Reading the R98 face of a TIGR02391 family protein with a helical minibinder

The residue to look at first on this target is R98, a long, positively charged side chain in the middle of a mostly helical surface. In the starting model, the binder's D45 forms a salt bridge with it, and the backbones of binder residues G41 and Y44 each hydrogen-bond to it. Around R98 the character changes quickly. Target A95, I96, G99, L102 and G103 make a greasy strip with small residues in it, target D88 and E89 form an acidic patch, and a loop containing L4, P5 and P6 runs along one edge.

The target is a TIGR02391 family protein from Actinomycetes, and the sequence shown may be a single domain of it. The binder is an 84-residue minibinder built from helices. Every structure and every outcome below was computed, and nothing here was measured at the bench.

Target sequence: MIELPPRTAPVRRLSFEGLHPAVAEASADLFADGHFSRAVNEAFKLIEVRVRDLLGSETSGTKLMDEAFGGKAPRLNIPGHEGRSGQDEQTGFHAIFRGAMLGICNPGAHELVVEQDAQEALEYVALASLLHRRLDSSTAES

Starting binder sequence: GIDKILDKVFEKAKEAYPDDEKLRNKLDDASKMMKILIKNGSKYDSVDDLSDEEKAQLQALIKLMAQYAGLFATIMKNFKDAAN

Here is the predicted structure of the unmutated complex.
């Protein structure tokens, strides 16, 4: 996992090397061509596609995240300890996945995409990579 | 409840940055949006469902997650650990 330091850290080179393969496939060419807004959007839209495929669902967007991660018996479980501590981690990640779909993939989320700054765009793409890796380690409820 | 747990973990994070007003404001807004998403998330299916203030709170949360990932990871770990 690529770990991004606080913004007060020294300047570093950012690249798609080490990011989740799905993110690189969806976004690397767009990013290299300077299409930062689209590179970010494609990386997050692929999260929606993967969640939908994992569930076999016909829903989309925030409702899909609720179906996947929400409720008393979520269909996808984020790895954690059993009991209350595990439920709070699930609750937190449910909010994170829902917030990402709402704020990045939604048509009205324009101010959250930075077309002018490659470093900031790569930070968003790295967030998508993190979420893709959490999906890799999630388990479906039987 | 959840509000008190979120208040506690975000206030603790703010204590580490007493002189960084921009980051402290981002943490406040992110906390408010986390409360919304956990308690009332189902009411918000589109950015059009958000007020201008709530849009700013969502932006703050997403920027915190992307640009201050280590700090946010600590906040979420503390949220997990704060359960009774």
């Amino acid at each position: 996992m690529i770990e991004l330091p606080p913004r007060t850290a020294p300047v570093r080179r950012l690249s798609f090397e080490g990011l989740h393969p799905a993110v690189a496939e969806a976004s690397a060419d767009l990013f290299a061509d300077g299409h930062f807004s689209r590179a970010v959007n494609e990386a997050f839209k692929l999260i929606e596609v993967r969640v939908r495929d994992l569930l076999g669902s016909e829903t989309s967007g925030t409702k899909l995240m609720d179906e996947a991660f929400g409720g008393k018996a979520p269909r996808l479980n984020i790895p954690g300890h059993e009991g209350r501590s595990g439920q709070d981690e699930q609750t937190g990640f449910h909010a994170i996945f829902r917030g990402a779909m709402l704020g990045i993939c939604n048509p009205g989320a324009h101010e959250l995409v930075v077309e002018q700054d490659a470093q900031e765009a790569l930070e968003y793409v790295a967030l998508a990579s993190l979420l893709h890796r959490r999906l890799d380690s999630s388990t479906a409820e039987s | 409840g959840i509000d008190k747990i979120l208040d506690k973990v975000f206030e603790k994070a703010k204590e580490a940055y007493p002189d960084d007003e921009k980051l402290r404001n981002k943490l406040d807004d992110a906390s408010k949006m986390m409360k919304i998403l956990i308690k009332n998330g189902s009411k918000y299916d589109s950015v059009d469902d958000l007020s201008d203030e709530e849009k700013a709170q969502l932006q703050a949360l997403i920027k915190l997650m992307a640009q201050y990932a280590g700090l946010f990871a600590t906040i979420m770990k503390n949220f997990k650990d704060a359960a009774n």

In the starting model, helix 2 of the binder lays L37 against target A95 and G99. Helix 3 covers target L102, G103 and L112 with L58, Q59 and I62, and helix 4 reaches the acidic patch with F79 and K80. Each design below was made from the current lead and compared with it.

1. Q59D, on helix 3. The verdict on Q59D is reduced binding, as a prediction. In the starting design, the binder's Q59 lay against target L112, and in the variant D59 hardly met that leucine. The likely reason is that a shorter, charged side chain is a poor partner for a greasy one. New contacts from the binder's K12 and N78 to target I2, and from Y17 to the backbone of target P6, did not make up for it in the prediction. The binder's F79 and K80 also lost packing on target D88 and E89. The starting design stayed the current lead.

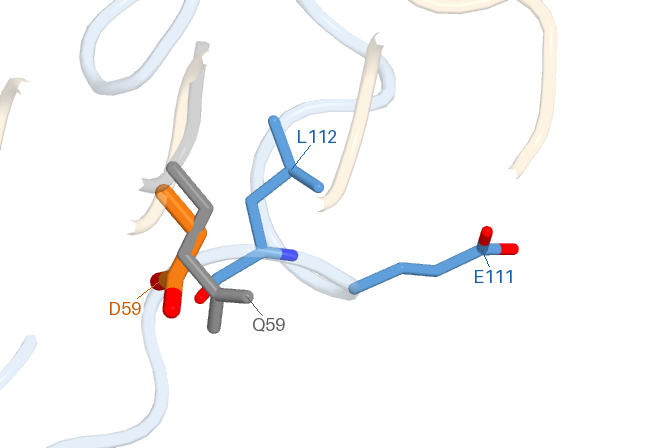
Q59D, with the old side chain in gray, the new one in orange, and target residues E111 and L112 in blue. Only one of the repeated predictions is pictured each time, with dashes for its possible hydrogen bonds; the text goes by what most predictions agree on, which may be fewer bonds.

2. K55Y, also on helix 3. One would expect the K55Y variant, compared with the current lead, to bind the target much more weakly. The binder's K55 only skimmed target E111 before the change. With tyrosine there, the modelling did not settle on a dependable placement, so there are no new contacts to interpret. Losing a positive charge close to an acidic residue may have hurt, but so light a contact does not explain so large a predicted drop. The starting design was kept.

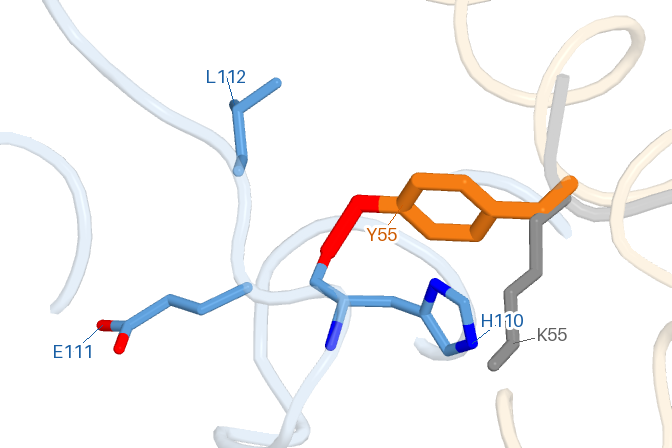
K55Y, shown with target residues H110, E111 and L112.

3. I2Y, near the start of helix 1. The affinity of the I2Y variant, set against the current lead, is predicted to come out ahead. The binder's I2 had no lasting contact with the target. Y2 packed on target D88 and T91 and formed a hydrogen bond with D88. A plausible reading is that tyrosine suits this spot because it offers both an aromatic surface and a polar hydroxyl. At the other end of the chain, the binder's N84 picked up contacts with target R84 and S85, while F79 lost its packing on D88. I2Y was carried forward as the new current lead.

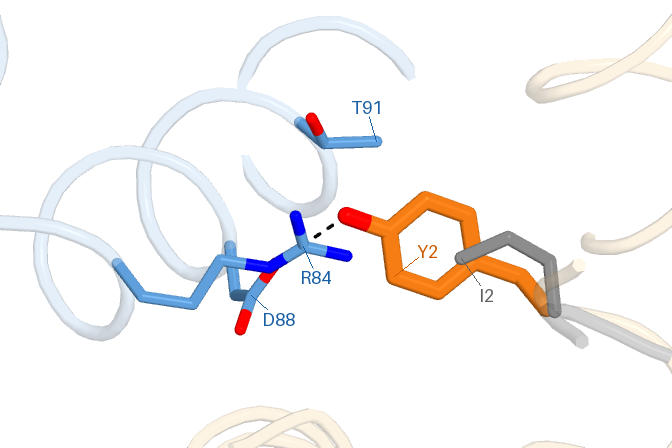
I2Y, shown with target residues R84, D88 and T91.

4. I62L, in the middle of helix 3. The verdict on I62L is improved binding, again as a prediction. The binder's I62 had touched target G103, I104, V113 and Y124, and L62 kept only G103 and I104. The binder's N84 also let go of target R84 and S85. The contact list therefore got shorter while the prediction got better, and the contacts don't explain why. What can be said is that the swap kept a greasy side chain of the same size and changed only its shape. I62L joined I2Y in the current lead.

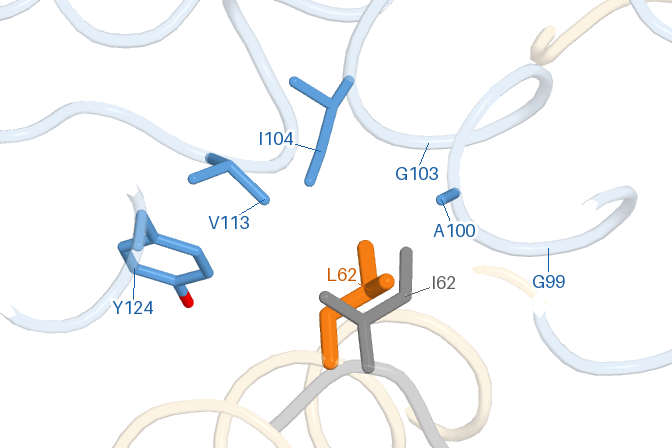
I62L, shown with target residues G99, A100, G103, I104, V113 and Y124.

5. K80R, on helix 4. One would expect the K80R variant to bind the target just as tightly as the current lead. The binder's K80 packed on target E89. R80 did the same and added target H81, while the binder's V47 lost its packing on target A109. Both side chains are long and positively charged, which probably explains why the acidic E89 accepted either one. With no predicted gain, K80 stayed.

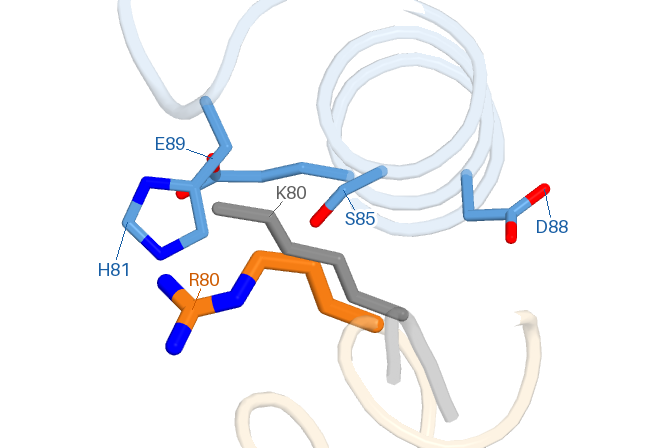
K80R, shown with target residues H81, S85, D88 and E89.

6. L50A, in the loop leading into helix 3. The affinity of the L50A variant, set against the current lead, is predicted to come out far behind. The binder's L50 packed on target L102, one greasy side chain against another. With alanine there, no reliable placement of the binder emerged. Alanine is also nonpolar but much smaller, so the likely problem is lost bulk against L102. L50 was retained.

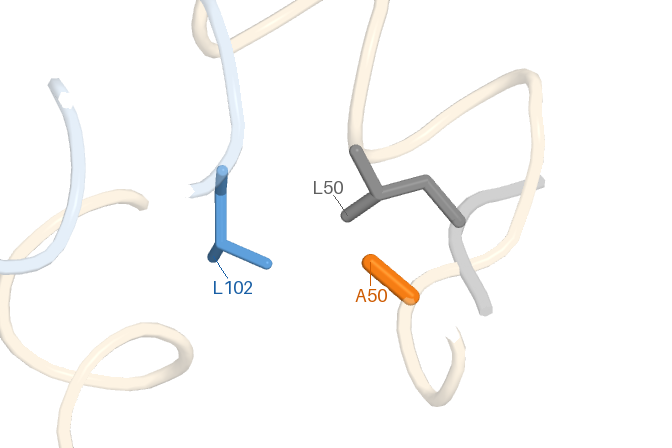
L50A, shown with target residue L102.

7. F79Y, on helix 4. The verdict on F79Y is reduced binding, by prediction. The binder's F79 made only slight contact with target D88 and G92, and Y79 packed properly on D88. The cost showed up elsewhere. The binder's Y2 lost its hydrogen bond to D88 and its packing on target T91, and V47 lost its backbone hydrogen bond to target N106. New contacts with target P5, P10 and V11 did not offset this in the prediction. One inference is that a second tyrosine at D88 disturbed the one already there. F79 stayed in the current lead.

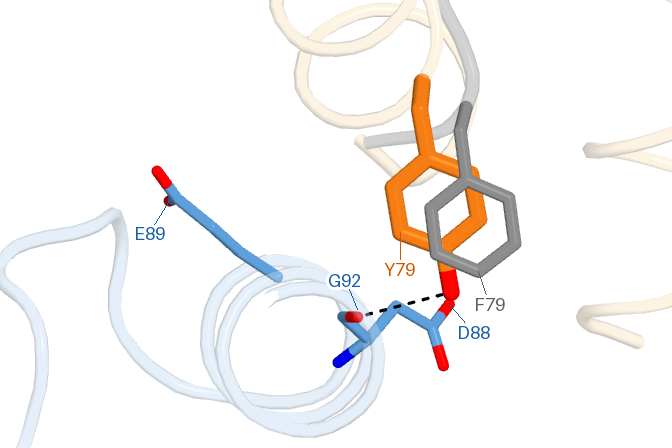
F79Y, shown with target residues D88, E89 and G92.

8. Y2D, back on helix 1. One would expect the Y2D variant to bind the target more weakly than the current lead. The binder's Y2 had its hydrogen bond to target D88 and its packing on D88 and T91. D2 kept only a faint touch on T91. Aspartate has no aromatic ring, and it brings a negative charge towards a target residue that is already negative, so repulsion is a reasonable guess. Y2 was kept.

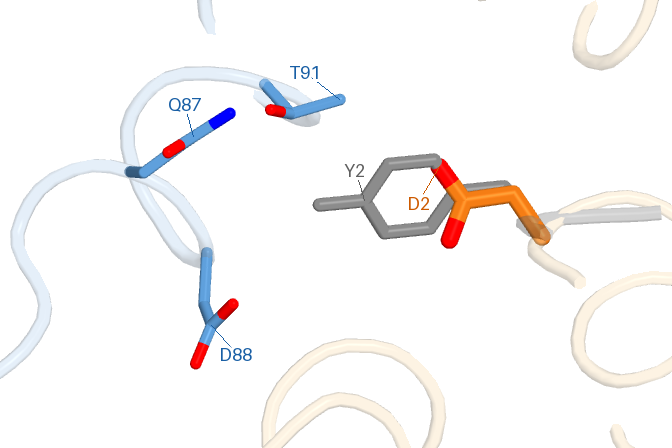
Y2D, shown with target residues Q87, D88 and T91.

9. A83D, at the tail of the binder. The affinity of the A83D variant, set against the current lead, is predicted to come out ahead. The binder's A83 had packed on target D88, and D83 had no lasting contact with the target at all. Nearby, the binder's F79 regained packing on D88, and the backbone of K80 formed a hydrogen bond to target S85. Those neighbouring gains may have helped, but the contacts do not settle the matter, and a new acid near D88 could easily have been expected to do the opposite. A83D was carried forward, so the current lead now held I2Y, I62L and A83D.

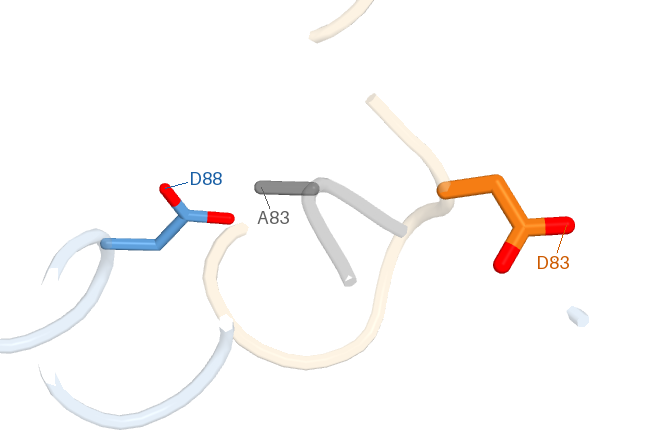
A83D, shown with target residue D88.

10. Y2I, which put the starting residue back at position 2. The verdict on Y2I is reduced binding, as predicted against the current lead. The hydrogen bond to target D88 and the packing on D88 and T91 both disappeared, and I2 found no lasting contact to replace them. Isoleucine is greasy but has neither an aromatic ring nor a polar group, which fits the idea that this spot uses both. The binder's V47 also lost target A109, while the backbone of A16 gained a hydrogen bond to target R7. Y2 stayed.

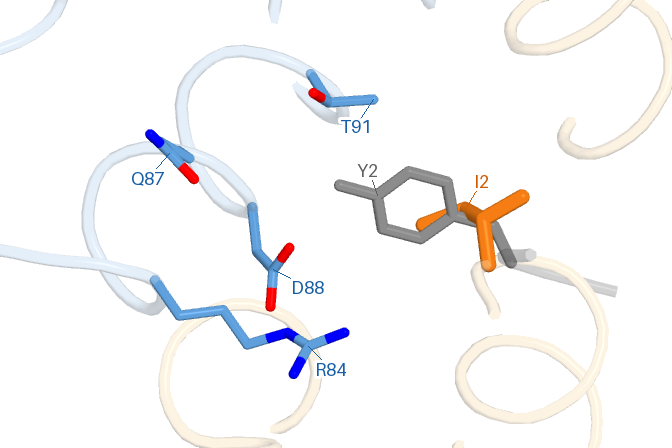
Y2I, shown with target residues R84, Q87, D88 and T91.

11. T74D, on helix 4. One would expect the T74D variant, compared with the current lead, to bind the target more weakly. The binder's T74 packed on target P5, and D74 made no lasting contact. A charged side chain probably gains little beside a nonpolar proline. Other contacts went too: the binder's F72 left target I96, and K80 lost both its backbone hydrogen bond to S85 and its packing on E89. T74 was kept.

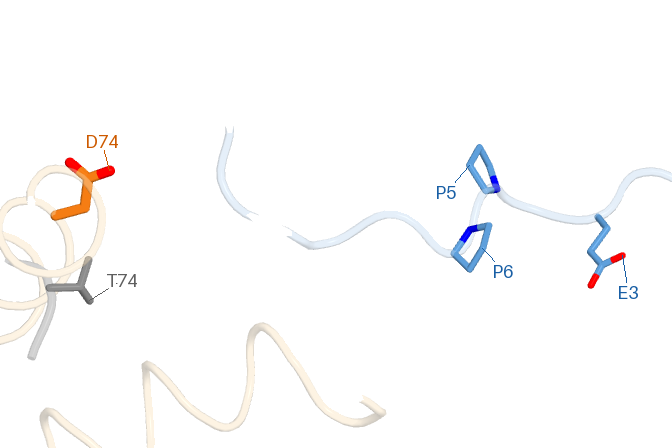
T74D, shown with target residues E3, P5 and P6.

12. A16D, on helix 1. The affinity of the A16D variant, set against the current lead, is predicted to come out even. The binder's A16 packed on target L4, and D16 lost that contact. The binder's V47 also lost its packing on target N106. The likely inference is that alanine, being so small, had contributed little through L4 in the first place. A16 remained in the current lead.

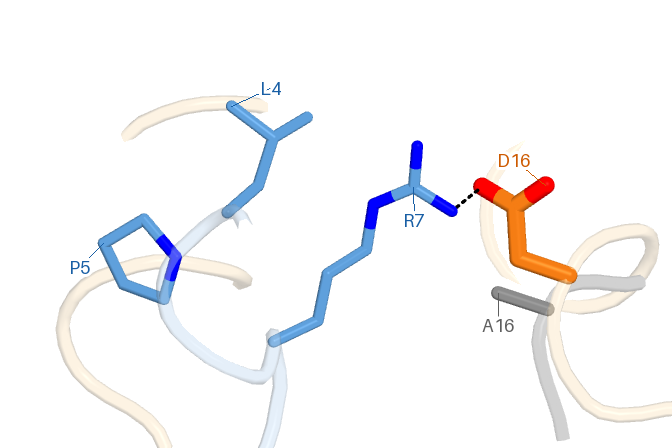
A16D, shown with target residues L4, P5 and R7.

13. E15Q, next door on helix 1. The verdict on E15Q is unchanged binding, in prediction. Neither E15 nor Q15 had a lasting contact with the target, and the only listed loss was the binder's V47 leaving target A109. Glutamine is close to glutamate in size but carries no charge, so the charge here seems to matter little. E15 was kept.

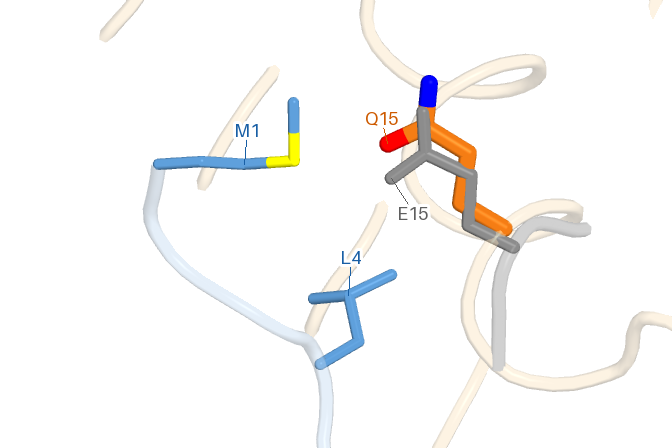
E15Q, shown with target residues M1 and L4.

14. L50V, at the loop position that faces target L102. One would expect the L50V variant to bind the target much more weakly than the current lead. As with alanine, the model found no trustworthy placement once L50 was gone. Valine is greasy and only a little smaller than leucine, which suggests that being nonpolar is not enough here and that leucine's full size is needed. L50 stayed.

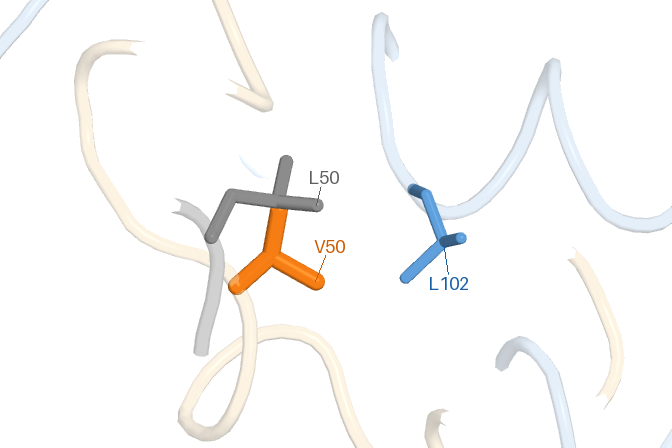
L50V, shown with target residue L102.

15. L37G, on helix 2. The affinity of the L37G variant, set against the current lead, is predicted to come out far behind. The binder's L37 packed on target A95 and G99. Glycine has no side chain to put there, and no dependable pose came out of the modelling. The simplest inference is that the greasy contact at the centre of the interface was lost. L37 was kept.

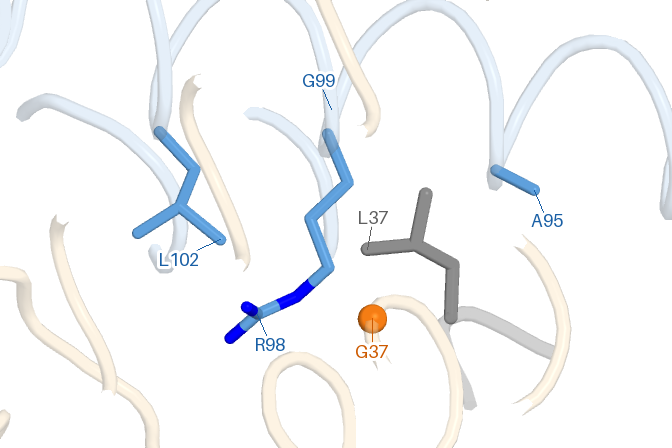
L37G, laid onto the earlier design's pose, with target residues A95, R98, G99 and L102.

16. M65F, on helix 3. The verdict on M65F is reduced binding, by prediction. F65 packed on target I96 and L127 just as M65 had, so the direct contacts do not account for the result. Losses appeared further away, where the binder's D45 left target K63 and V47 left target N106 and G108. A stiff aromatic ring may fit less easily here than a flexible methionine, though that is only a guess. M65 stayed.

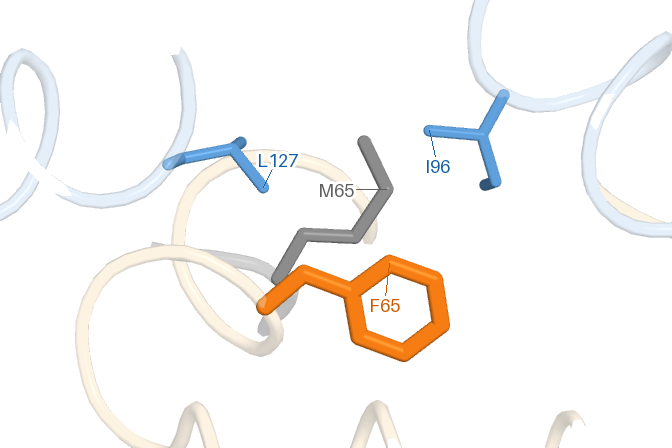
M65F, shown with target residues I96 and L127.

17. A16I, on helix 1. One would expect the A16I variant, compared with the current lead, to bind the target much more weakly. I16 still packed on target L4, as A16 had. Meanwhile the binder's V47 lost target G108, and K80 lost its backbone hydrogen bond to S85 and its packing on E89. Isoleucine's extra bulk may have shifted the binder slightly, but the contacts do not prove it. A16 was retained.

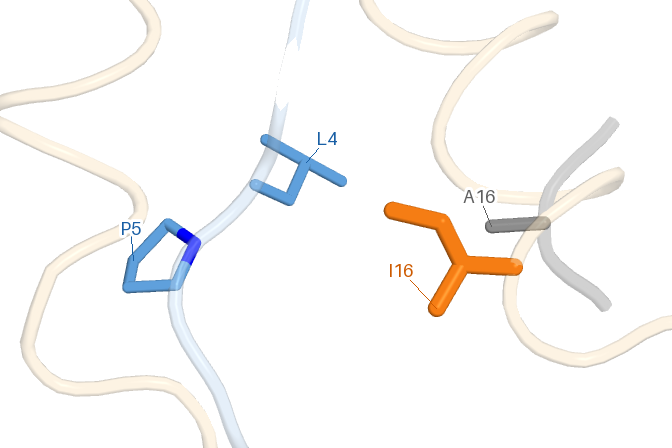
A16I, shown with target residues L4 and P5.

18. L37F, on helix 2. The affinity of the L37F variant, set against the current lead, is predicted to come out far behind. Phenylalanine is as greasy as leucine but larger, and again no credible placement resulted. Target A95 and G99 are small residues, so the space between the two helices probably suits leucine and little else that was tried: glycine was too small, and phenylalanine appears too big. L37 stayed.

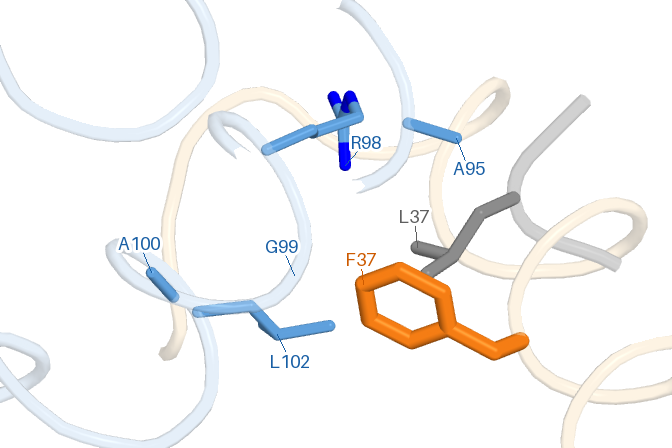
L37F, laid onto the earlier design's pose, with target residues A95, R98, G99, A100 and L102.

19. L71Y, on helix 4. The verdict on L71Y is reduced binding, as predicted. Y71 kept the packing on target P5 that L71 had. The binder's V47 lost target N106 and M76 lost target I96, while M34 gained I96. A larger side chain with a polar hydroxyl may sit less comfortably at this edge, but the contact with P5 itself gives no sign of it. L71 was kept.

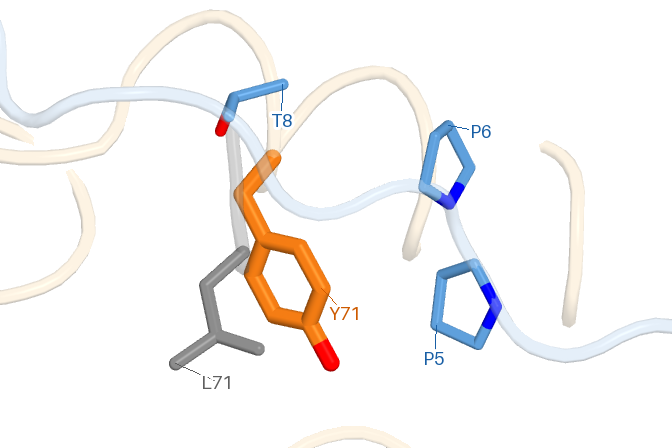
L71Y, shown with target residues P5, P6 and T8.

The best design overall was therefore the starting binder with I2Y/I62L/A83D, and it is predicted to bind far better than the start.

Final binder sequence: GYDKILDKVFEKAKEAYPDDEKLRNKLDDASKMMKILIKNGSKYDSVDDLSDEEKAQLQALLKLMAQYAGLFATIMKNFKDADN

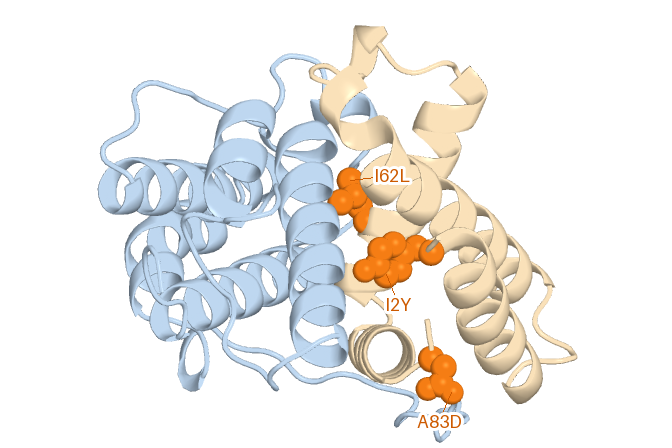
The whole final complex, with the target in pale blue, the binder in pale orange, and the side chains that differ from the start as orange spheres.

What does this target want from a binder? The predictions favor a greasy centre with exact sizes. Leucine at binder position 37, against target A95 and G99, and leucine at position 50, against target L102, were the least forgiving: smaller side chains failed badly at both, and a larger one failed at 37. At position 62, facing target G103 and I104, leucine was favored over isoleucine, for reasons the contacts leave open. Methionine at 65 was favored over phenylalanine against target I96 and L127.

Around the acidic patch, the predictions favor tyrosine at position 2, where it meets target D88 and T91. Aspartate and isoleucine both did worse there. A long positive side chain at position 80 suits target E89, and lysine and arginine looked equivalent. Phenylalanine at 79 was favored over tyrosine. Aspartate at 83 helped in the prediction without touching the target, so it is worth copying here but is no general rule about acids near D88.

On the remaining edges, keep Q59 by target L112, and keep T74 and L71 by target P5. Keep K55 as well, although its importance is poorly explained. Position 16 tolerated aspartate but not isoleucine, so avoid greasy bulk there. D45, together with the backbones of G41 and Y44, holds target R98 in the final model. None of those three was varied, so their value is inferred from contacts alone.